Fitting a Helical Minibinder to a Cotton Glycogen-Binding Domain

How can a small helical protein cover the greasy side chains of a β-sheet and a nearby helix while satisfying the charges and backbone groups among them? That is the problem posed by this site on an AMP-activated protein kinase glycogen-binding domain-containing protein from Gossypium. All structures and binding effects described here come from prediction, not measurement.

Target sequence: MMQIRNHPLVQKSTHYKDFHQEQKRAVMITWCFGGKRVAITGSWENWKTIEPLHSLGKDFIIIKMLPFGVYHYQFIVDELRRYAPNLPCEFDESGNAYNILDLHVFLNFVFHLDCRFIKQR

Starting binder, 88 residues: MKKSKEKLLSLLELFELMMIVRLQMMEEFRFIVFRLRPLSKNHGDPSSISKAQKELDEFEKKFRRFRRVKRKLKKELKKLRKELEKEQ

Structure prediction before any mutation:
């Protein structure tokens, strides 16, 4: 199994710790279609964890720290599984809809930016 | 009162994480700018310009969504502050 486009060479500096701390990205995920209790589950922990979203008025939000990669996820709205049609989504072979999250590094230019941002973090 | 304090801490943590998201968005923006640099050196092709424009448009949409959520969070913090002042 090869994921060449998902694993750019990030090992550039002499500081291995800086590399590890920059591997995760903060991702804001929102649900804006109502409900009383909203939670999320996804492939990032093999669908084993259900995490509640924070309510901000009628909207719900969570910010996750995730490594680069491609993830699938679903919302659980008042105990029913749903997907957000305003966010990227895919269908599995059975026709079930899942939201998809693609966290990737832009090739060629991201390394120059990463070096500068690493020093500022 | 105890519940209000826990809610305040939760909102402040969320706000801190949103600032990290903002820093990452600036990194993405600088990447888009770097894609535009070859065009200033007389080497751009129309396909590269079109791709850069699409990336800028998508970035702007993400940034508008981020600003909306930030405004709602600030409103919730103001509400909570008023509730805490009433409880002394």
């Amino acid at each position: 199994m090869m994921q060449i486009r998902n694993h750019p060479l990030v090992q550039k500096s002499t500081h291995y710790k800086d590399f590890h701390q920059e591997q995760k990205r903060a991702v804001m995920i929102t649900w804006c279609f109502g409900g009383k209790r909203v939670a999320i589950t996804g492939s990032w922990e093999n669908w084993k964890t259900i995490e509640p979203l924070h309510s901000l008025g009628k909207d719900f939000i969570i910010i996750k720290m995730l490594p680069f990669g491609v993830y699938h996820y679903q919302f659980i709205v008042d105990e029913l599984r749903r997907y957000a049609p305003n966010l990227p989504c895919e269908f599995d072979e059975s026709g079930n809809a899942y939201n998809i999250l693609d966290l990737h590094v832009f090739l060629n230019f991201v390394f120059h930016l990463d070096c500068r941002f690493i020093k500022q973090r | 009162m105890k519940k209000s304090k826990e809610k305040l801490l939760s909102l402040l943590e969320l706000f801190e994480l949103m600032m990290i998201v903002r820093l990452q968005m600036m990194e993405e923006f600088r990447f888009i700018v770097f894609r535009l640099r070859p065009l200033s050196k007389n080497h751009g092709d129309p396909s590269s310009i079109s791709k850069a424009q699409k990336e800028l448009d998508e970035f702007e949409k993400k940034f508008r969504r981020f600003r909306r959520v930030k405004r709602k969070l600030k409103k919730e913090l103001k509400k909570l502050r008023k509730e805490l002042e009433k409880e002394q």

The binder's first helix lies across the target's strand residues A26, I61 and I63 and reaches its helical F106. The second helix meets the target's M28, L56 and D59. Substitutions always refer to the binder, and each variant is compared with the parent, the best design up to that point.

In which direction does L14S+L17I+F34W+R35M push predicted binding? In the first helix, L14 rests against the target's H54, I61 and I63, and L17 against I63, while F34 and R35 have no regular partner. The push is sharply downward, and the starting design remains the parent. The variant cannot be placed reliably on the target. Putting a small, polar serine against two isoleucines is a plausible cause, though the substitutions cannot be judged separately.

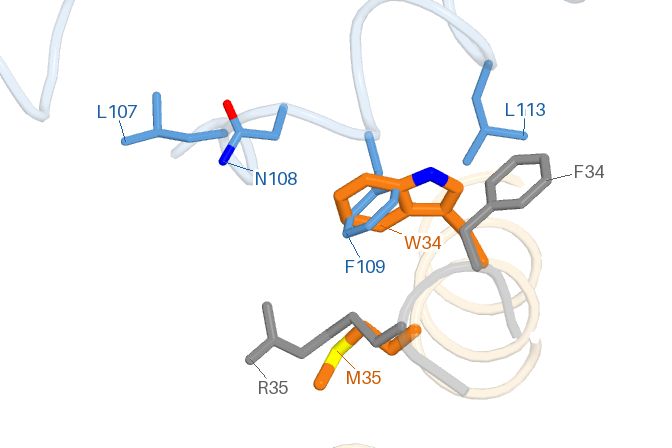
F34W and R35M are overlaid on the parent's pose near target L107, N108, F109 and L113, with old side chains gray, new ones orange and target residues blue. Throughout, dashed lines are the polar contacts of just the one model drawn; the text counts only contacts that most of the models share.

What is the expected binding outcome of F59H? F59, in the second helix, makes no lasting contact with the target. Binding probably improves, and this variant becomes the parent. The histidine finds no partner either, so the contacts do not explain the gain.

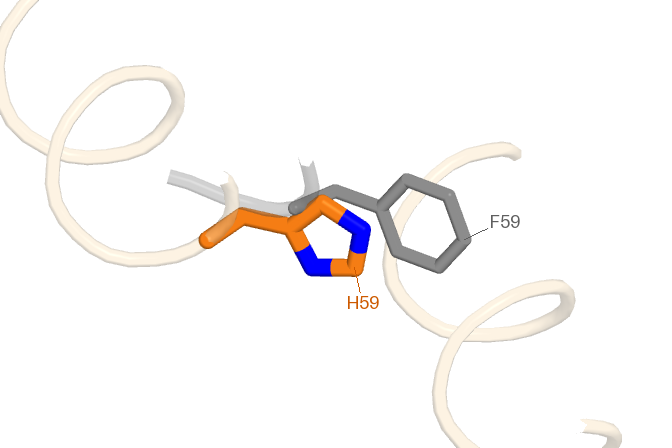
F59H is shown with no target residue close enough to draw.

Which way does computed affinity move with L14D+E28D+F31Y+L73S? L14 covers the target's H54, I61 and I63, F31 its F106 and L107, and second-helix L73 its L56; E28 has no steady partner in this parent. It moves far downward, so the parent stands. No dependable pose emerges. Burying an aspartate is costly, and serine offers little surface in place of leucine, so the changes at 14 and 73 are reasonable suspects.

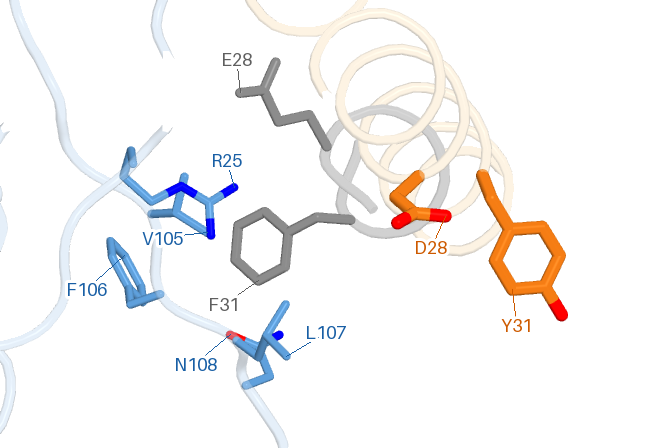
F31Y and E28D are overlaid on the parent's pose beside target R25, F106 and L107.

Should L17G+V21I+F31L+F34L go into an affinity-maturation round? Along the first helix, L17 touches the target's I63, V21 its A26, M28 and I63, and F31 its F106 and L107, while F34 grazes F109. It is optional: predicted binding seems unaffected, and the parent is retained. I21 keeps the valine's partners, but G17 hardly reaches I63, L31 holds only L107, and L34 has no stable contact. The binder shifts, losing its F66 contact with target M28 and its R68 salt bridge to target D59, while its I20 finds target M65 and its K7 hydrogen-bonds to the target's S55 backbone. Gains and losses may cancel.

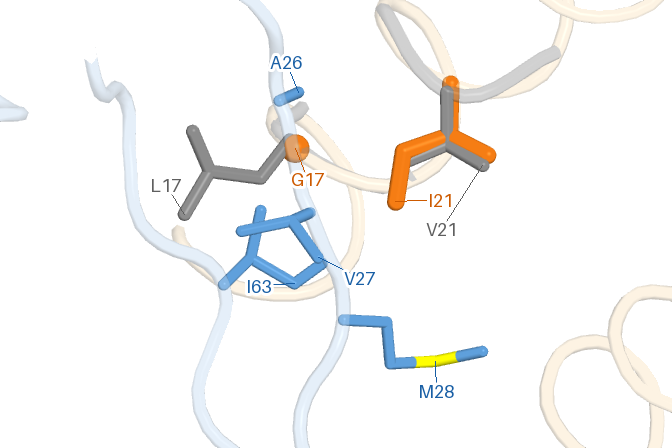
V21I and L17G appear near target A26, V27, M28 and I63, with the parent overlaid on the new pose.

Does F31M+V69F+K72Y+L73V improve modelled binding? F31 lies against the target's F106 and L107. In the second helix, V69 meets the target's M28 and I61, K72 forms a salt bridge with its D59, and L73 touches its L56. No, binding is predicted to worsen, and the variant is dropped. M31 now meets the target's F106 and F109, F69 adds T30, L56 and D59, Y72 lies on L56 and G57, and V73 keeps L56. Yet the salt bridge is gone, and the shifted binder pulls V21 off target M28 and E76 off target L56. The bulkier rings may gain contacts at the expense of the overall fit.

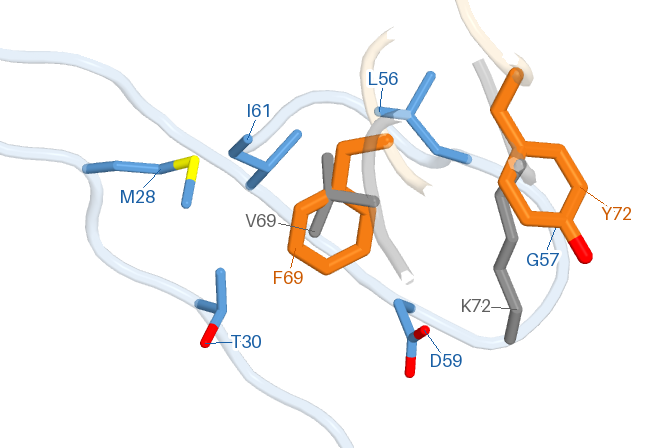
V69F and K72Y are shown among target M28, T30, L56, G57, D59 and I61.

Does E55M strengthen the binder's predicted hold? E55 sits in the second helix without a consistent partner. Yes, it does, and E55M joins F59H in the parent. The methionine settles against the target's F106, and its flexible, nonpolar chain probably suits that ring better than a carboxylate does. The pose also adjusts, bringing binder H43 onto target F117 and taking binder L14 off target I61.

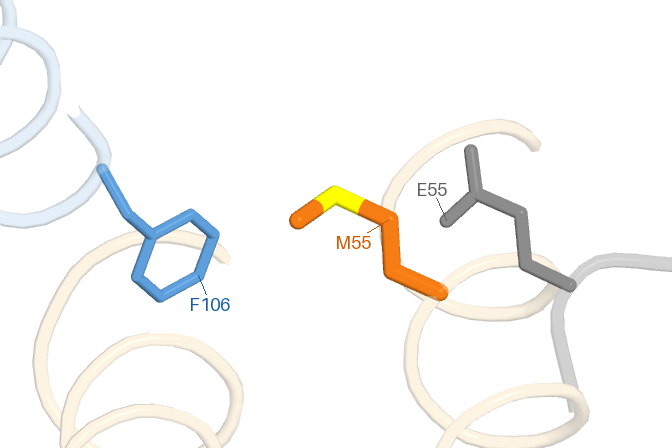
E55M is shown beside target F106.

In which direction does K7M push computed binding? K7, early in the first helix, only brushes the target's S55. It pushes steeply downward, and the lysine stays. The model gives no trustworthy pose. Methionine lacks the amino group that can hydrogen-bond to the target's backbone here, but so faint a contact in the parent hardly explains so large a loss.

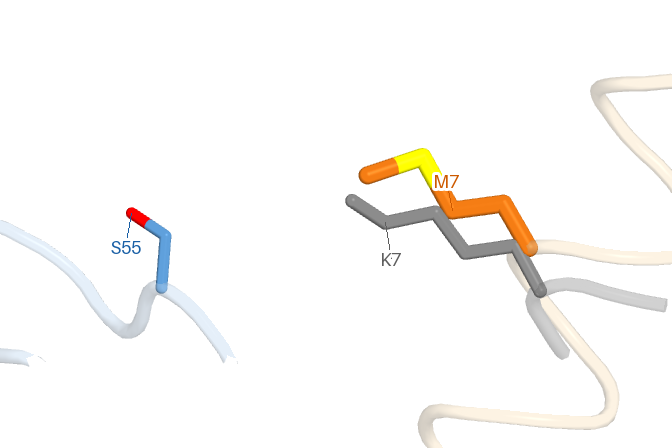
K7M is shown near target S55.

What binding outcome is expected of L11E+L14G+L39F+R65H? In the first helix, L11 contacts the target's L56, L14 its H54 and I63, and L39 its F117; second-helix R65 lies against its L87. Binding is probably greatly diminished, so nothing carries forward. The binder's placement becomes uncertain. A charge at 11 and the loss of the side chain at 14 would strip neighboring helical turns of their nonpolar surface, which may be enough to unseat that end.

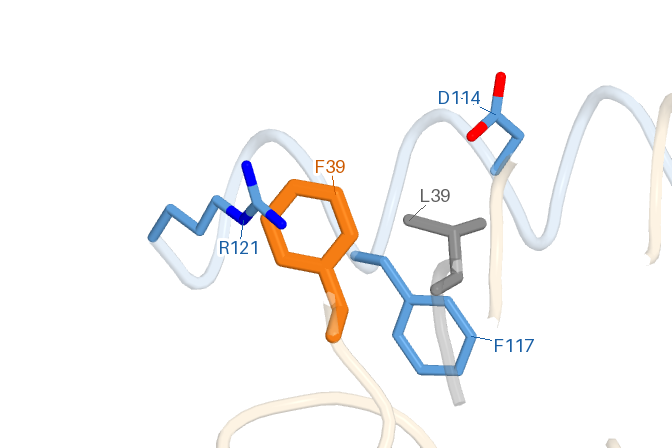
L39F is overlaid on the parent's pose near target D114, F117 and R121.

Which way does predicted affinity move with Q24V+R35K+N42W+R65Y? Q24, midway along the first helix, rests on the target's R25 and A26 and hydrogen-bonds to the A26 backbone. R35 pairs with the target's D114, R65 touches its L87, and N42 has no fixed partner. Affinity moves a long way down, leaving the parent in place. No convincing complex forms in the model. Valine has no side-chain group for hydrogen bonding, a likely liability at 24, although the other substitutions may contribute.

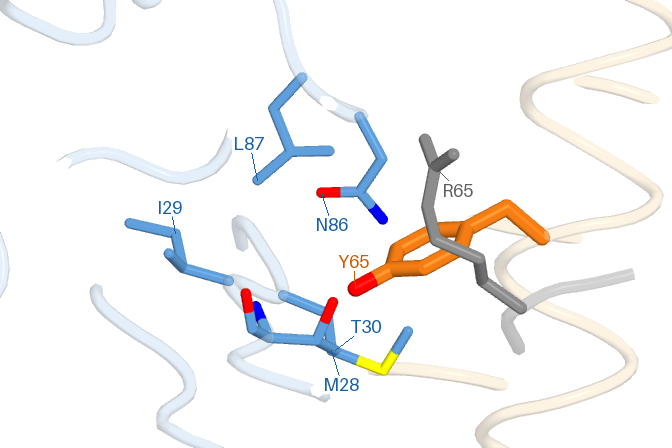
R65Y is overlaid on the parent's pose near target M28, T30, N86 and L87.

Should V21S+L36I+L39I+R65E go into an affinity-maturation round? V21 nestles among the target's A26, M28 and I63, L36 skims its L113, L39 touches its F117, and R65 its L87. No; the set seems to undermine predicted binding severely and is discarded. In the shifted pose, S21 scarcely reaches the target's A26, E65 only grazes its M28 and T30, and neither isoleucine holds a contact. Binder I20 and H43 also leave target A26 and F117. The loss probably reflects thinner packing on both the sheet and the helix.

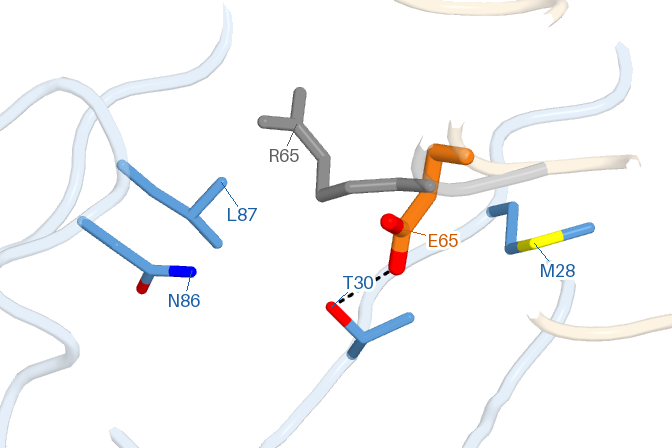
R65E is shown with target M28, T30, N86 and L87.

Does Q24E improve computed binding? Q24 lies along the target's R25 and A26, hydrogen-bonded to the backbone of the latter. No, it makes predicted binding much worse, and glutamine is kept. There is no reliable pose to inspect, but this substitution stands alone and barely alters shape. Glutamine's amide can donate a hydrogen bond, whereas glutamate's carboxylate only accepts them and is costly to bury. That difference seems to outweigh any attraction to the target's R25.

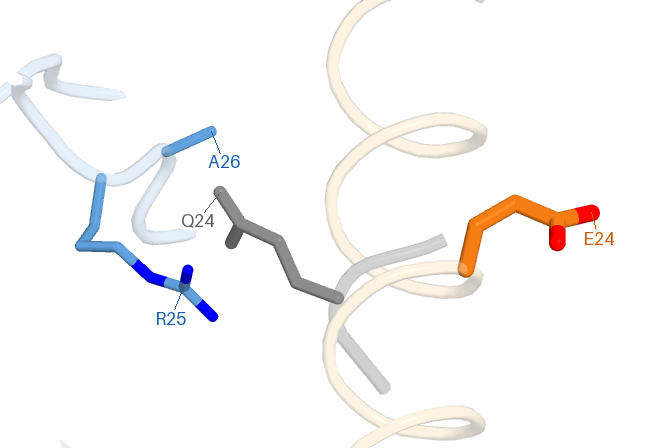
Q24E is overlaid on the parent's pose beside target R25 and A26.

Does E58I strengthen the modelled hold on the target? E58, in the second helix, has no persistent contact. No, binding stays roughly where it was, as does the parent. The isoleucine also goes unpartnered, and binder R65 slips off target L87. A nonpolar side chain presumably earns little with nothing to cover.

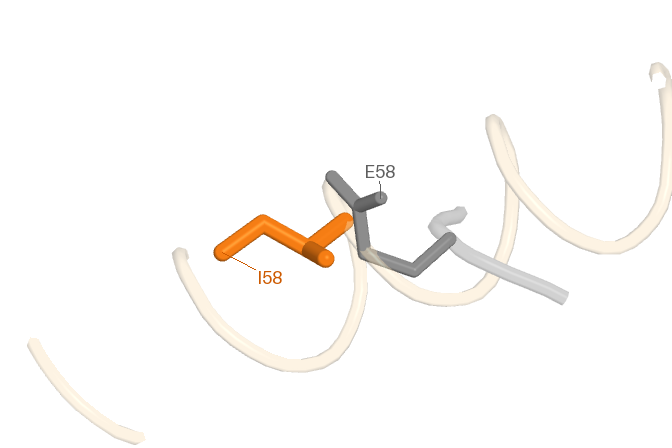
E58I is shown with no target residue within drawing distance.

In which direction does Q24L+E28I+F31V+L36F push predicted binding? Q24 makes its backbone hydrogen bond to target A26, E28 leans on the target's F106, F31 covers its F106 and V110, and L36 just reaches its L113. The push is strongly downward, and the variant is set aside. Its position on the target is unresolved. Leucine, like valine and glutamate, lacks the amide at 24, and shrinking F31 may add to the cost by uncovering the target's helix.

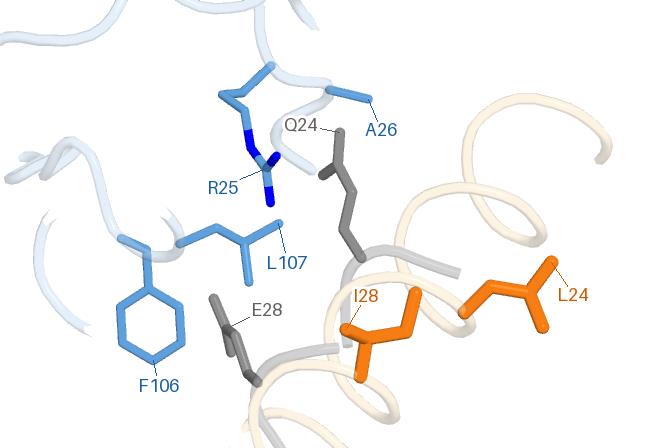
Q24L and E28I are overlaid on the parent's pose near target R25, A26, F106 and L107.

What is the expected binding outcome of L14K+L17N+M18I+Q24N? L14, L17 and M18 cluster around the target's I63, L14 also touches its H54, and Q24 bonds to its A26 backbone. Much weaker binding is probable, so the parent continues. The model cannot settle on a pose. Lysine and asparagine are poor partners for an isoleucine, and N24 keeps the amide but may be one carbon too short. Either problem could account for the result.

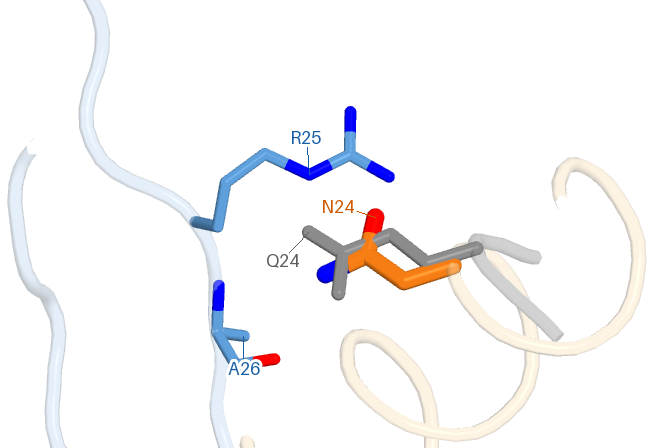
Q24N is overlaid on the parent's pose beside target R25 and A26.

Which way does computed affinity move with K61R? K61 is a second-helix residue with no regular target contact. Affinity essentially stays put, and the parent is unchanged. Arginine keeps the charge and likewise engages nothing, which fits a neutral result.

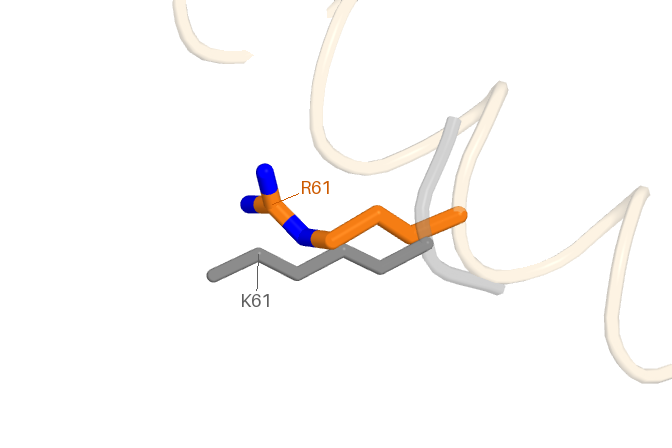
K61R is shown with no target residue near enough to include.

Should R68E go into an affinity-maturation round? R68 reaches from the second helix to form a salt bridge with the target's D59. It is optional, since predicted binding seems unaffected, and it is not adopted. E68 has no steady partner, binder K72 stops packing against target D59, and binder R65 leaves target L87. Meanwhile binder K7 gains a hydrogen bond to the target's S55 backbone. That may compensate, or the R68 salt bridge may simply be worth little.

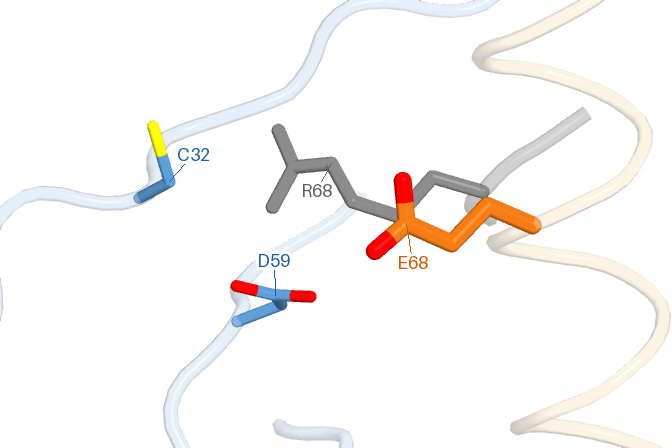
R68E is shown near target C32 and D59.

Does K5R+E28D+K61R+E76W improve predicted binding? E28 rests on the target's F106 and second-helix E76 on its L56, while K5 and K61 lack steady partners. Yes, and the whole set enters the parent. D28 keeps F106 and forms a salt bridge with the target's R25, which binder E27 gives up. W76 lies against target L56, plausibly a better match for an indole ring than for a carboxylate. Neither new arginine holds a contact; binder K7 bonds to the target's S55 backbone, and binder R65 leaves target L87. K61R is neutral alone, but the credit cannot be assigned to any one substitution.

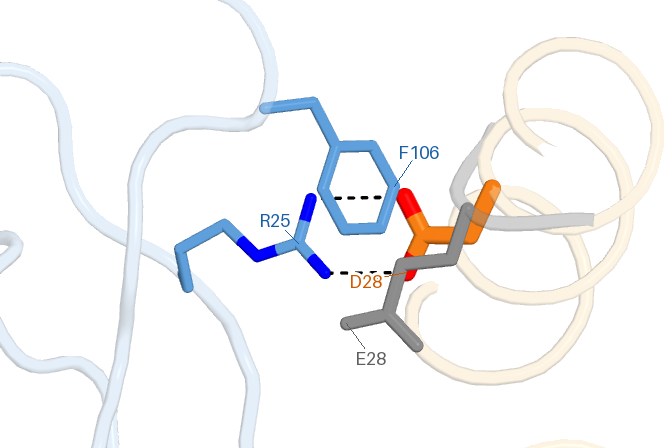
E28D appears beside target R25 and F106, with the previous parent overlaid on the new pose.

Does D28W+F31I+K72M+W76F strengthen the computed hold? D28 pairs with the target's R25 and touches its F106, F31 covers its F106 and V110, K72 pairs with its D59, and W76 lies on its L56. No, predicted binding gets far weaker, and the parent stays. No credible pose remains. The substitutions remove the charges behind both salt bridges and reduce the side chains at 31 and 76, so the loss may be cumulative.

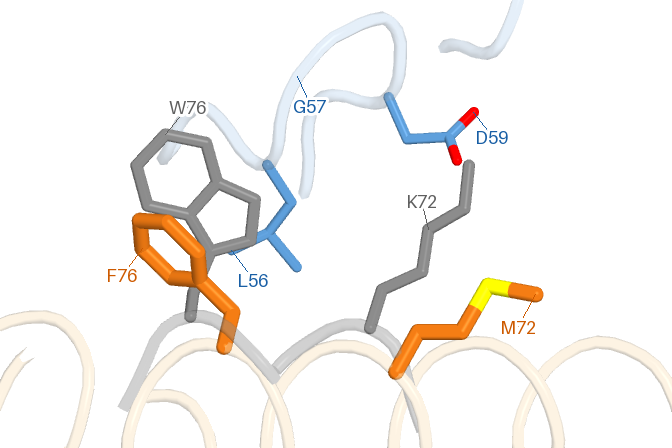
K72M and W76F are overlaid on the parent's pose near target L56, G57 and D59.

The best design overall carries K5R+E28D+E55M+F59H+K61R+E76W. It is predicted to bind far better than the start, with a confidently modelled interface.

Its sequence is: MKKSREKLLSLLELFELMMIVRLQMMEDFRFIVFRLRPLSKNHGDPSSISKAQKMLDEHERKFRRFRRVKRKLKKWLKKLRKELEKEQ

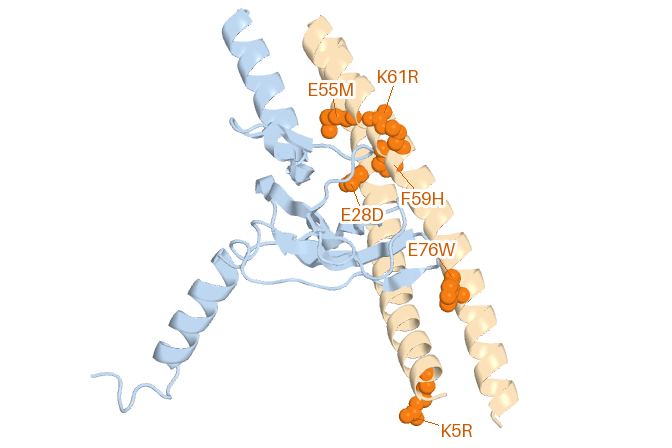
The whole final complex shows the target in pale blue and the binder in pale orange, with side chains that differ from the start as orange spheres.

What, then, does this target want? On its sheet, the predictions favor nonpolar cover: binder L14, M18 and V21 around target I63, F66 and V69 over target M28, and L11, L73 and W76 around target L56. Position 17 appears more forgiving, at least alongside other changes. On the target's helix, they favor binder F31 and M55 against F106, with L36, L39 and H43 extending the cover toward F117. Methionine at 55 and histidine at 59 each improve predicted binding alone, the latter for no visible reason.

Among polar residues, the predictions favor keeping binder Q24 at the target's A26 backbone and K7 near its S55. An acid at 28 facing target R25 and a lysine at 72 facing target D59 belong to the best design, though neither is tested alone, while the R68 salt bridge appears dispensable. The predictions disfavor replacing Q24 or K7 and, on the weaker evidence of combined substitutions, putting small or charged residues at 14, serine at 21, or bulky rings at both 69 and 72.